# Mutations in a nanobody against sulfopyruvate decarboxylase subunit alpha

A tyrosine on a helix near the amino terminus marks the surface considered here on the target, sulfopyruvate decarboxylase subunit alpha. The binder is a nanobody (VHH) with three binding loops, CDR1 to CDR3. All structures and binding effects are computed, and none is measured.

Target sequence: MNASEAVYKAILDSGVDFVTSVPCANLKTVLNYLNDDKDIQHIPVTREEEGIGVCTGAYLGGRKTALLMQNSGLGNSINAIGSLVKVYKIPILIIISHRGDLKEKISAQIPMGQWTKKLLETVEIPYFSPKTPDEAYKLIKDASELSINMEYPVAILLDALYWEHDK

Starting nanobody: EVKLVESGGGLVQPGGSLRLSCAASGFPFSVHEMGWYRQTPGKQRDLVADISYDGITNYGDSVKGRFTISRDNTKNTVYLQMNSLKPEDTAVYYCARLRKSTTGSKIYWGQGTQVTVSS

Backbone model:
Amino acid sequence: MNASEAVYKAILDSGVDFVTSVPCANLKTVLNYLNDDKDIQHIPVTREEEGIGVCTGAYLGGRKTALLMQNSGLGNSINAIGSLVKVYKIPILIIISHRGDLKEKISAQIPMGQWTKKLLETVEIPYFSPKTPDEAYKLIKDASELSINMEYPVAILLDALYWEHDK
Amino acid sequence: EVKLVESGGGLVQPGGSLRLSCAASGFPFSVHEMGWYRQTPGKQRDLVADISYDGITNYGDSVKGRFTISRDNTKNTVYLQMNSLKPEDTAVYYCARLRKSTTGSKIYWGQGTQVTVSS
Repeated sequence: MNASEAVYKAILDSGVDFVTSVPCANLKTVLNYLNDDKDIQHIPVTREEEGIGVCTGAYLGGRKTALLMQNSGLGNSINAIGSLVKVYKIPILIIISHRGDLKEKISAQIPMGQWTKKLLETVEIPYFSPKTPDEAYKLIKDASELSINMEYPVAILLDALYWEHDK
Repeated sequence: EVKLVESGGGLVQPGGSLRLSCAASGFPFSVHEMGWYRQTPGKQRDLVADISYDGITNYGDSVKGRFTISRDNTKNTVYLQMNSLKPEDTAVYYCARLRKSTTGSKIYWGQGTQVTVSS
């Protein structure tokens, strides 16, 4: 499996049936796979904090949820994580395309890239950074289970080196 | 929803050939394992052949050397070329998609197509 196949397959094999997303370049292929899969309800949103809210409602309605986003969306989601997700103990599998780190070419992406892990630690979201498609397949499945058992979100960080396995 | 539609079944004489097709929709076909199973009345469904997403094939002992599974990811279609058909090959043939999850394996079945090998 290549990078995008492993992410998609792991989401599916985790029993996730409801996905929210904000599109970005690295997630394009994964989102196309999700759109082609009739077993998964995929709801694109305009801001990542909306994705958290929609996933919360879907979880309370009996769904198993994931949110796919770029790391910059963590910034607009902090209040929803605190005031909604932590208070009501909502599991969410969060798949993050991590820009602004090694190989980043756009200077405006660097501050959030440097802050991403610190922000996750501040809001107490565990995160894991698989390096290969095989690691991503296993870790995404494990992270989905950990999120359910913790009653809280768990994040998977996929950086530029990870996405090179799409080539 | 996962949808699998078989075609190409029919009546054929012993020693003849048939090609089964399975059109797939409702999932990203190119990343999934596909297979053909067959069932005679009163028996369990038996594996005929399967093919991984990257083209690795596996065959049941009774069809090895006579049947060939293939896939066309551009048409979302899996095929079963059946040569040197015998009366024992008479069965309903089912297209299958394998889905594995953290709670186990799941098989998605088509409706089936009848193959009858007789004089």

Residues are numbered sequentially along each chain, not by an antibody scheme, and all mutations are in the binder. Each candidate is made from, and compared with, the best design so far, called the current lead. Initially this is the starting nanobody, which the model cannot place reliably on the target.

1. Y53F removes the hydroxyl from a CDR2 tyrosine whose contacts are undefined. Our model estimates that binding stays about the same. The position of the binder remains uncertain, and the mutation is not kept.

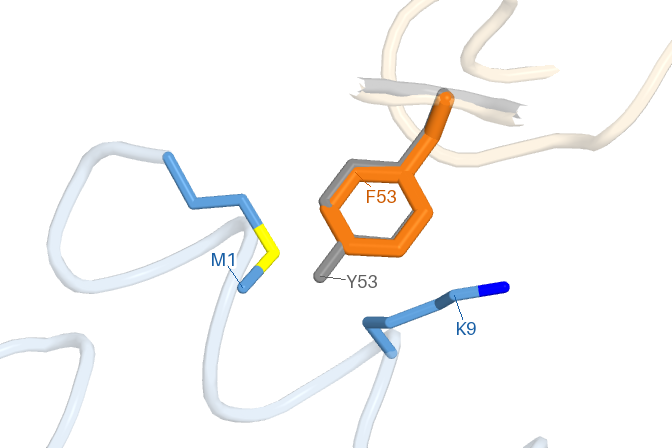
Y53F near target M1 and K9, with the old binder laid onto the new pose, the old side chain gray, the new one orange and target residues blue. Here and below, any dashes link polar atoms that lie close in one sampled model; the discussion ignores those that don't recur across predictions.

2. The binder is altered by P28K/R99H, replacing a CDR1 proline and a CDR3 arginine, neither with known partners. Its predicted grip is essentially unchanged. No dependable binding geometry emerges, and the current lead stands. The mutations could each be neutral or could offset one another.

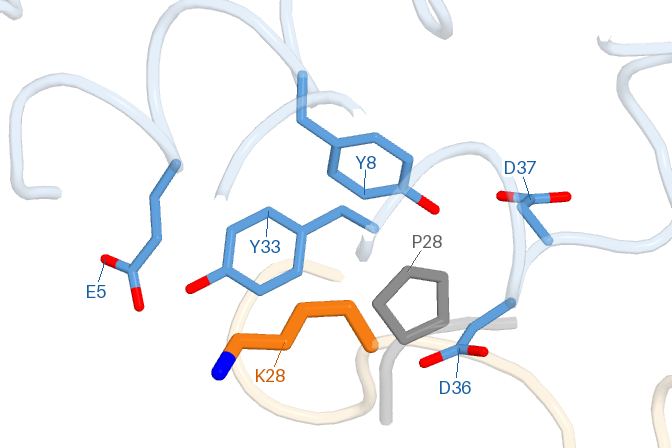
The P28K mutation of this candidate, with target E5, Y8, Y33, D36 and D37.

3. P28W exchanges the same proline for a bulky tryptophan and is expected to weaken binding. The large ring may be hard to accommodate, although no reliable contacts confirm this. Proline stays.

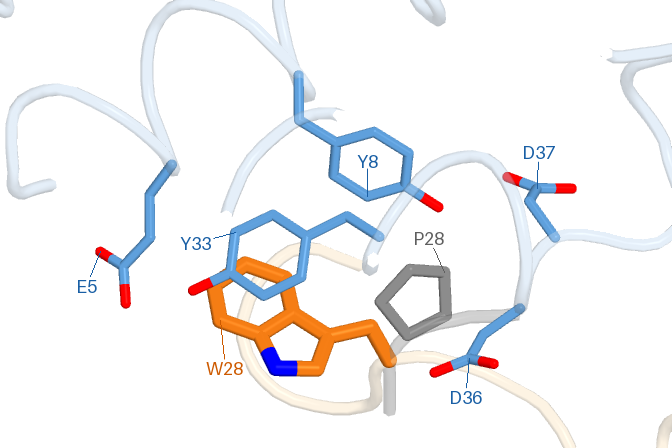
P28W with target E5, Y8, Y33, D36 and D37.

4. R99W/K100I makes two basic CDR3 residues, both without assigned contacts, hydrophobic. Our model estimates that this diminishes binding, and the pair is dropped. Losing positive charge could be costly near acidic target residues, but the complex is unresolved and neither mutation can be singled out.

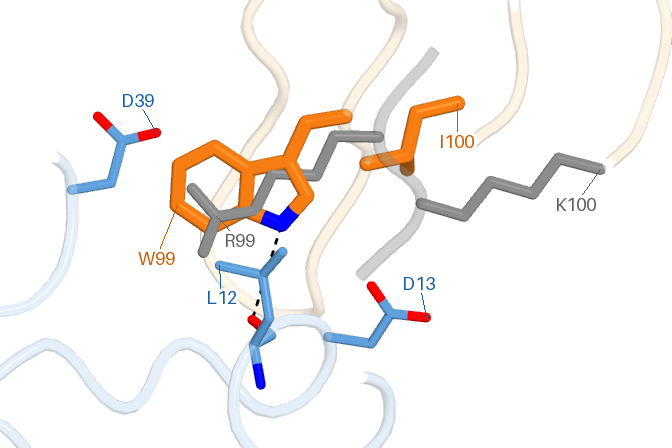
R99W/K100I with target L12, D13 and D39.

5. R99Q alone replaces that arginine with neutral, polar glutamine. The modelled hold on the target stays much as it was, and the mutation is not adopted. The charge at binder position 99 seems to matter little while the nanobody lacks a settled orientation.

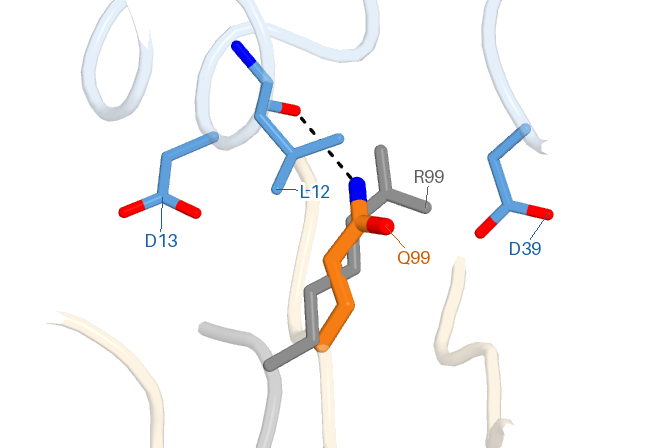
R99Q with target L12, D13 and D39.

6. P28N puts a small amide in place of the CDR1 proline, whose partners remain unknown. It is expected to weaken binding slightly. The predicted complex is too uncertain to explain the difference, and the current lead is retained.

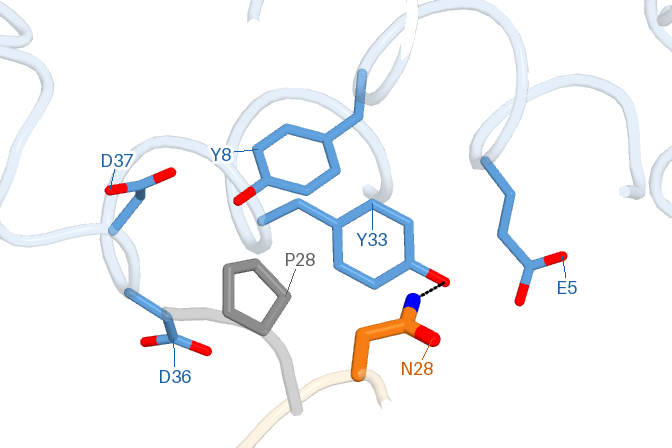
P28N with target E5, Y8, Y33, D36 and D37.

7. R97A trims a CDR3 arginine with no established contacts to a methyl group. The model estimates diminished binding, so R97 stays. Its charge or length may be useful, though this candidate offers no trustworthy interface to inspect.

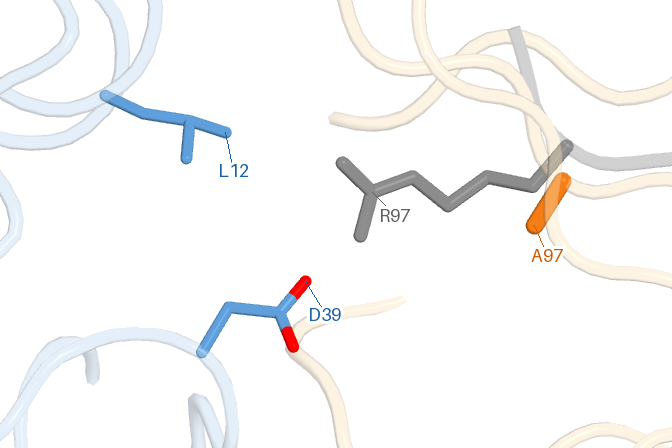
R97A with target L12 and D39.

8. CDR3 is altered by T102N, which swaps a threonine of undetermined role for another neutral, polar residue. The computed grip is about the same. The binder still has no clear placement, and the mutation is set aside.

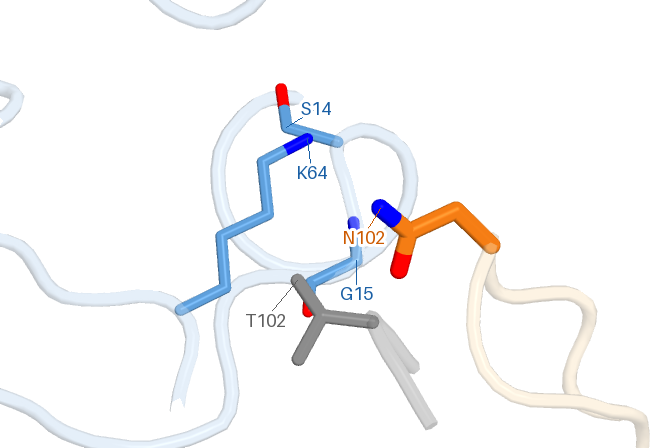
T102N near target S14, G15 and K64, with the old binder superposed on the new pose.

9. V31Q replaces a CDR1 valine, as yet without defined neighbours, with a longer, polar side chain. It is expected to weaken binding and is not kept. A compact, nonpolar residue may suit the position better, an inference from chemistry alone.

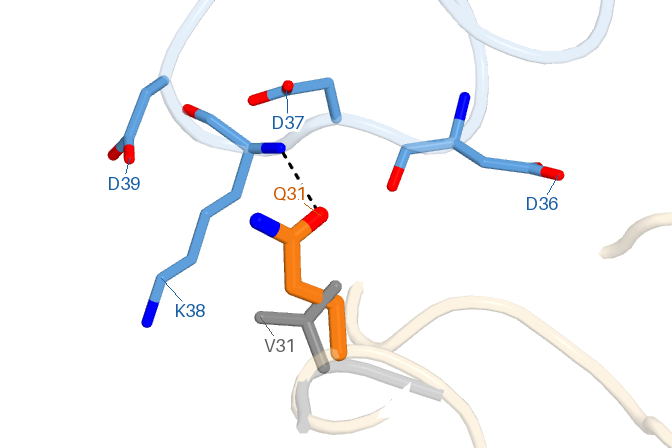
V31Q near target D36, D37, K38 and D39, with the old binder superposed on the new pose.

10. H32F/K100N changes a CDR1 histidine and a CDR3 lysine, neither of which has an assignable partner. Our model estimates that the pair reduces binding, and the current lead stands. With the geometry still in doubt, the loss cannot be traced to a contact or to either mutation.

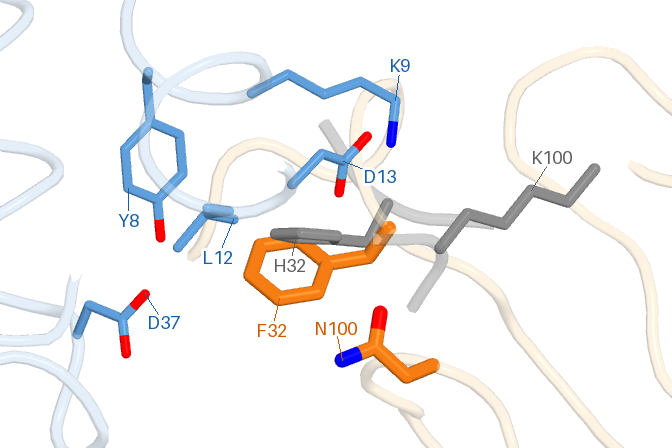
H32F/K100N with target Y8, K9, L12, D13 and D37.

11. P28K/V31Y adds a positive charge and an aromatic ring at CDR1 positions whose contacts are unknown. The predicted grip loosens, and both mutations are discarded. Extra bulk at position 31 would fit the V31Q result, but this candidate neither isolates that effect nor yields a credible complex.

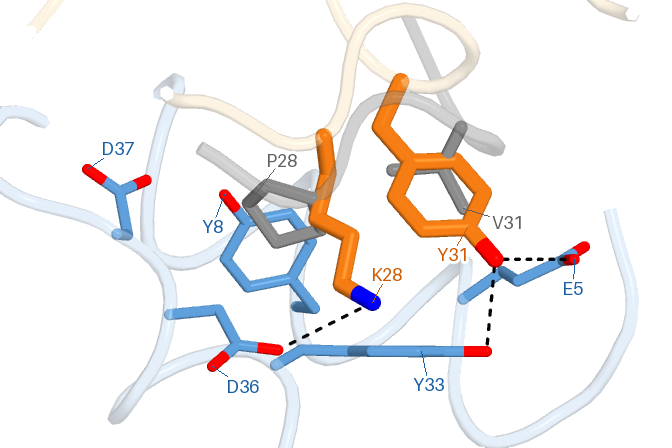
P28K/V31Y with target E5, Y8, Y33, D36 and D37.

12. T102D introduces a carboxylate in place of the CDR3 threonine, which has no defined contacts. It is expected to improve binding, and the candidate becomes the current lead. The model now places the binder with some confidence. Binder D102 forms a salt bridge with target K141, rests against target S14 and makes a backbone-to-backbone hydrogen bond with target D13. Because the similarly sized but neutral asparagine makes little difference, the negative charge is the likely source of the gain.

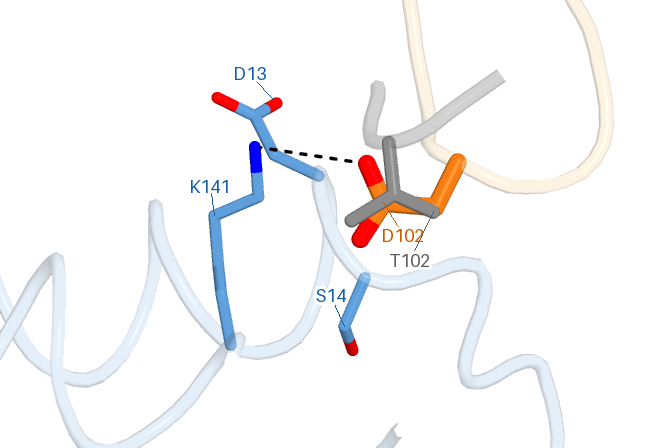
T102D with target D13, S14 and K141.

13. H32K replaces a histidine that, in the current lead, hydrogen-bonds to target Y8. Our model estimates a large loss of binding, and the mutation is rejected. The binder no longer docks convincingly. A flexible, charged chain probably cannot stand in for a ring that holds its polar group toward target Y8.

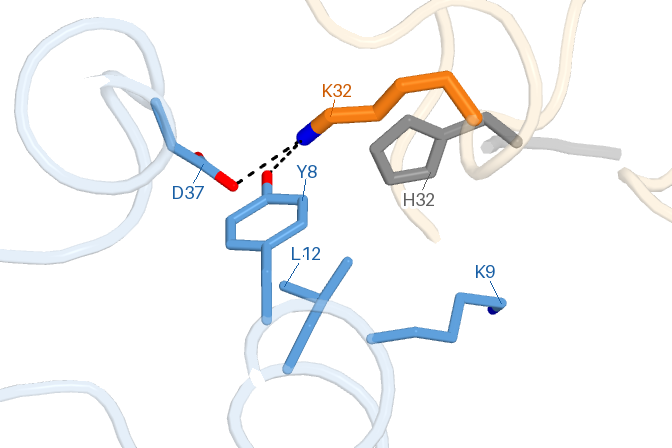
H32K with target Y8, K9, L12 and D37.

14. The binder is altered by P28K/H32Y, where the proline lies against target Y8 and Y33 and the histidine hydrogen-bonds to target Y8. Its predicted grip tightens greatly, making this the current lead. Binder K28 still touches both tyrosines, hydrogen-bonds to target Y33, and meets target E5 through packing and a salt bridge. Binder Y32 preserves the hydrogen bond to target Y8 and also contacts target L12. Elsewhere, binder Y53 settles against target K9, and binder R99 trades a hydrogen bond to the backbone of target L12 for a salt bridge with target D37. Fuller coverage of the helix plausibly explains the gain, but neither mutation is tested alone.

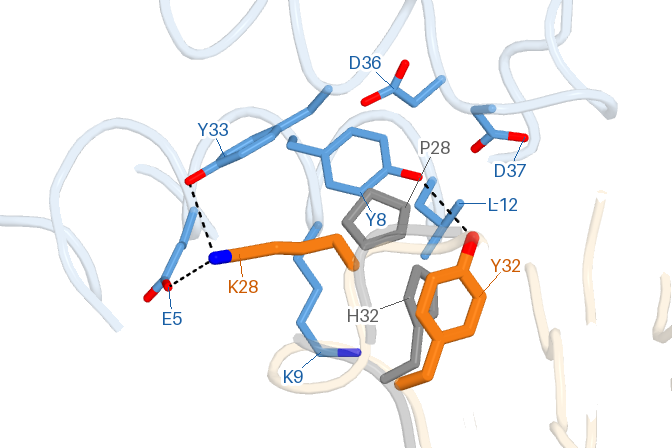
P28K/H32Y with target E5, Y8, K9, L12 and Y33 among the residues drawn.

15. K28L replaces the new lysine, which engages target E5, Y8 and Y33. It is expected to improve binding slightly and is carried forward. Leucine retains the packing against target Y8 and Y33 but gives up the salt bridge and hydrogen bond. Those polar contacts therefore appear dispensable, perhaps because they barely repay the cost of ordering a lysine and stripping away its water, whereas leucine suits the nonpolar rings.

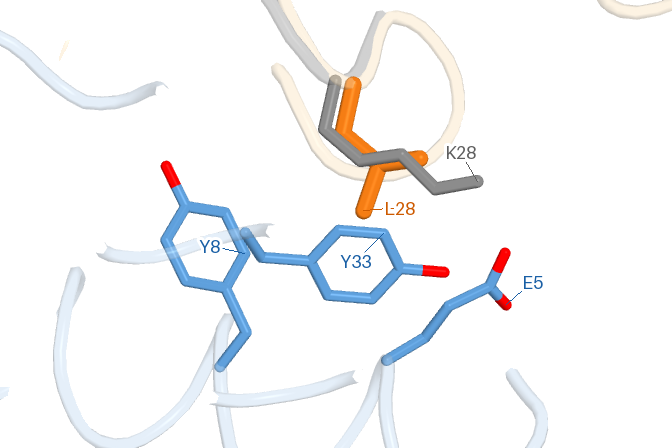
K28L with target E5, Y8 and Y33.

16. V31K changes a valine that nestles among target E5, Y8 and K9 and hydrogen-bonds through its backbone to that lysine. Our model estimates sharply diminished binding, so valine stays. The complex again becomes ill defined. The new lysine may crowd the helix and repel target K9. Crowding would also fit the earlier candidates carrying glutamine or tyrosine here.

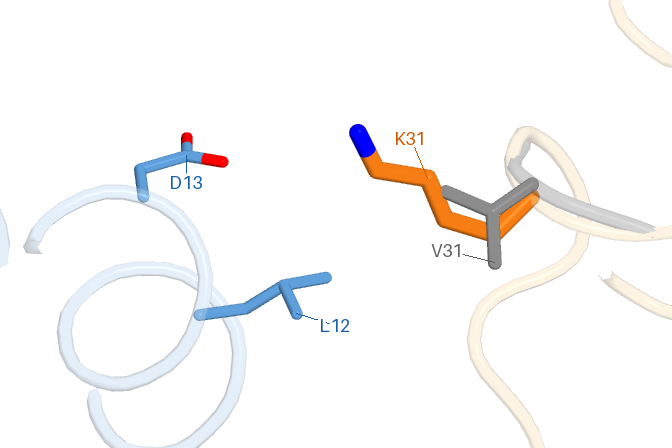
V31K near target L12 and D13, with the old binder superposed on the new pose.

17. L28Y substitutes an aromatic ring for the leucine lying against target Y8 and Y33. The computed grip loosens greatly, and leucine is retained. Binder Y28 touches and hydrogen-bonds to target E5 and Y33 but loses contact with target Y8. Binder Y32 gains a hydrogen bond to target D37, while binder S30 loses its bond to target E5. The new bonds apparently fail to compensate, and, as with P28W, the ring may be too large to sit well.

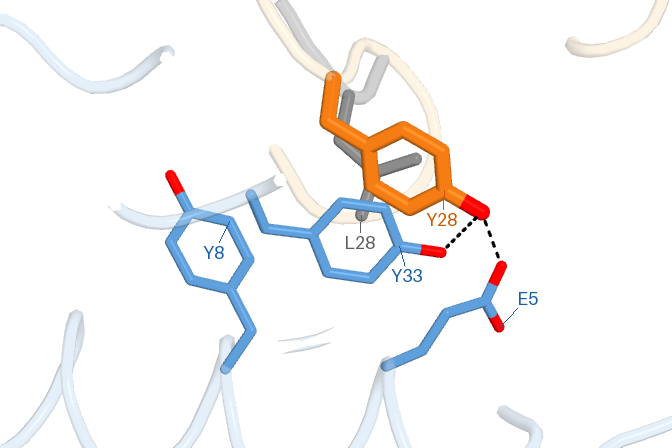
L28Y with target E5, Y8 and Y33.

The best design overall is candidate 15, which carries P28L/H32Y/T102D relative to the start. It is predicted to bind far better than the starting nanobody, with moderate confidence in the modelled interface.

Final nanobody: EVKLVESGGGLVQPGGSLRLSCAASGFLFSVYEMGWYRQTPGKQRDLVADISYDGITNYGDSVKGRFTISRDNTKNTVYLQMNSLKPEDTAVYYCARLRKSDTGSKIYWGQGTQVTVSS

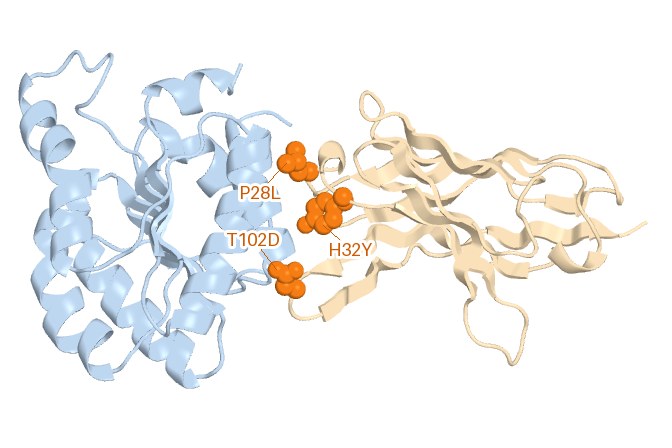
The whole final complex, with the target pale blue, the binder pale orange and the side chains that differ from the start as orange spheres.

The predictions favor a CDR1 fitted closely to the target helix bearing E5, Y8, K9 and L12. Binder position 28 does best with a medium aliphatic side chain against target Y8 and Y33, and position 31 with compact valine. Position 32 appears to suit a hydrogen-bonding ring, such as the tyrosine reaching target Y8 and L12. Binder S30 adds a hydrogen bond to target E5, and Y53 in CDR2 covers target M1 and K9.

In CDR3, the predictions favor complementary charge, most clearly an aspartate at binder position 102 facing target K141. Its neighbours S101 and T103 touch target D13 and G15, respectively. Binder R97, R99 and K106 form salt bridges with target D39, joined by a hydrogen bond from binder Y108, although these residues are not varied once the pose is established. The predictions argue against removing binder R97, placing large aromatics at 28, lengthening the side chain at 31 or putting lysine at 32. Around target Y8, a snug fit appears to count for more than additional polar contacts.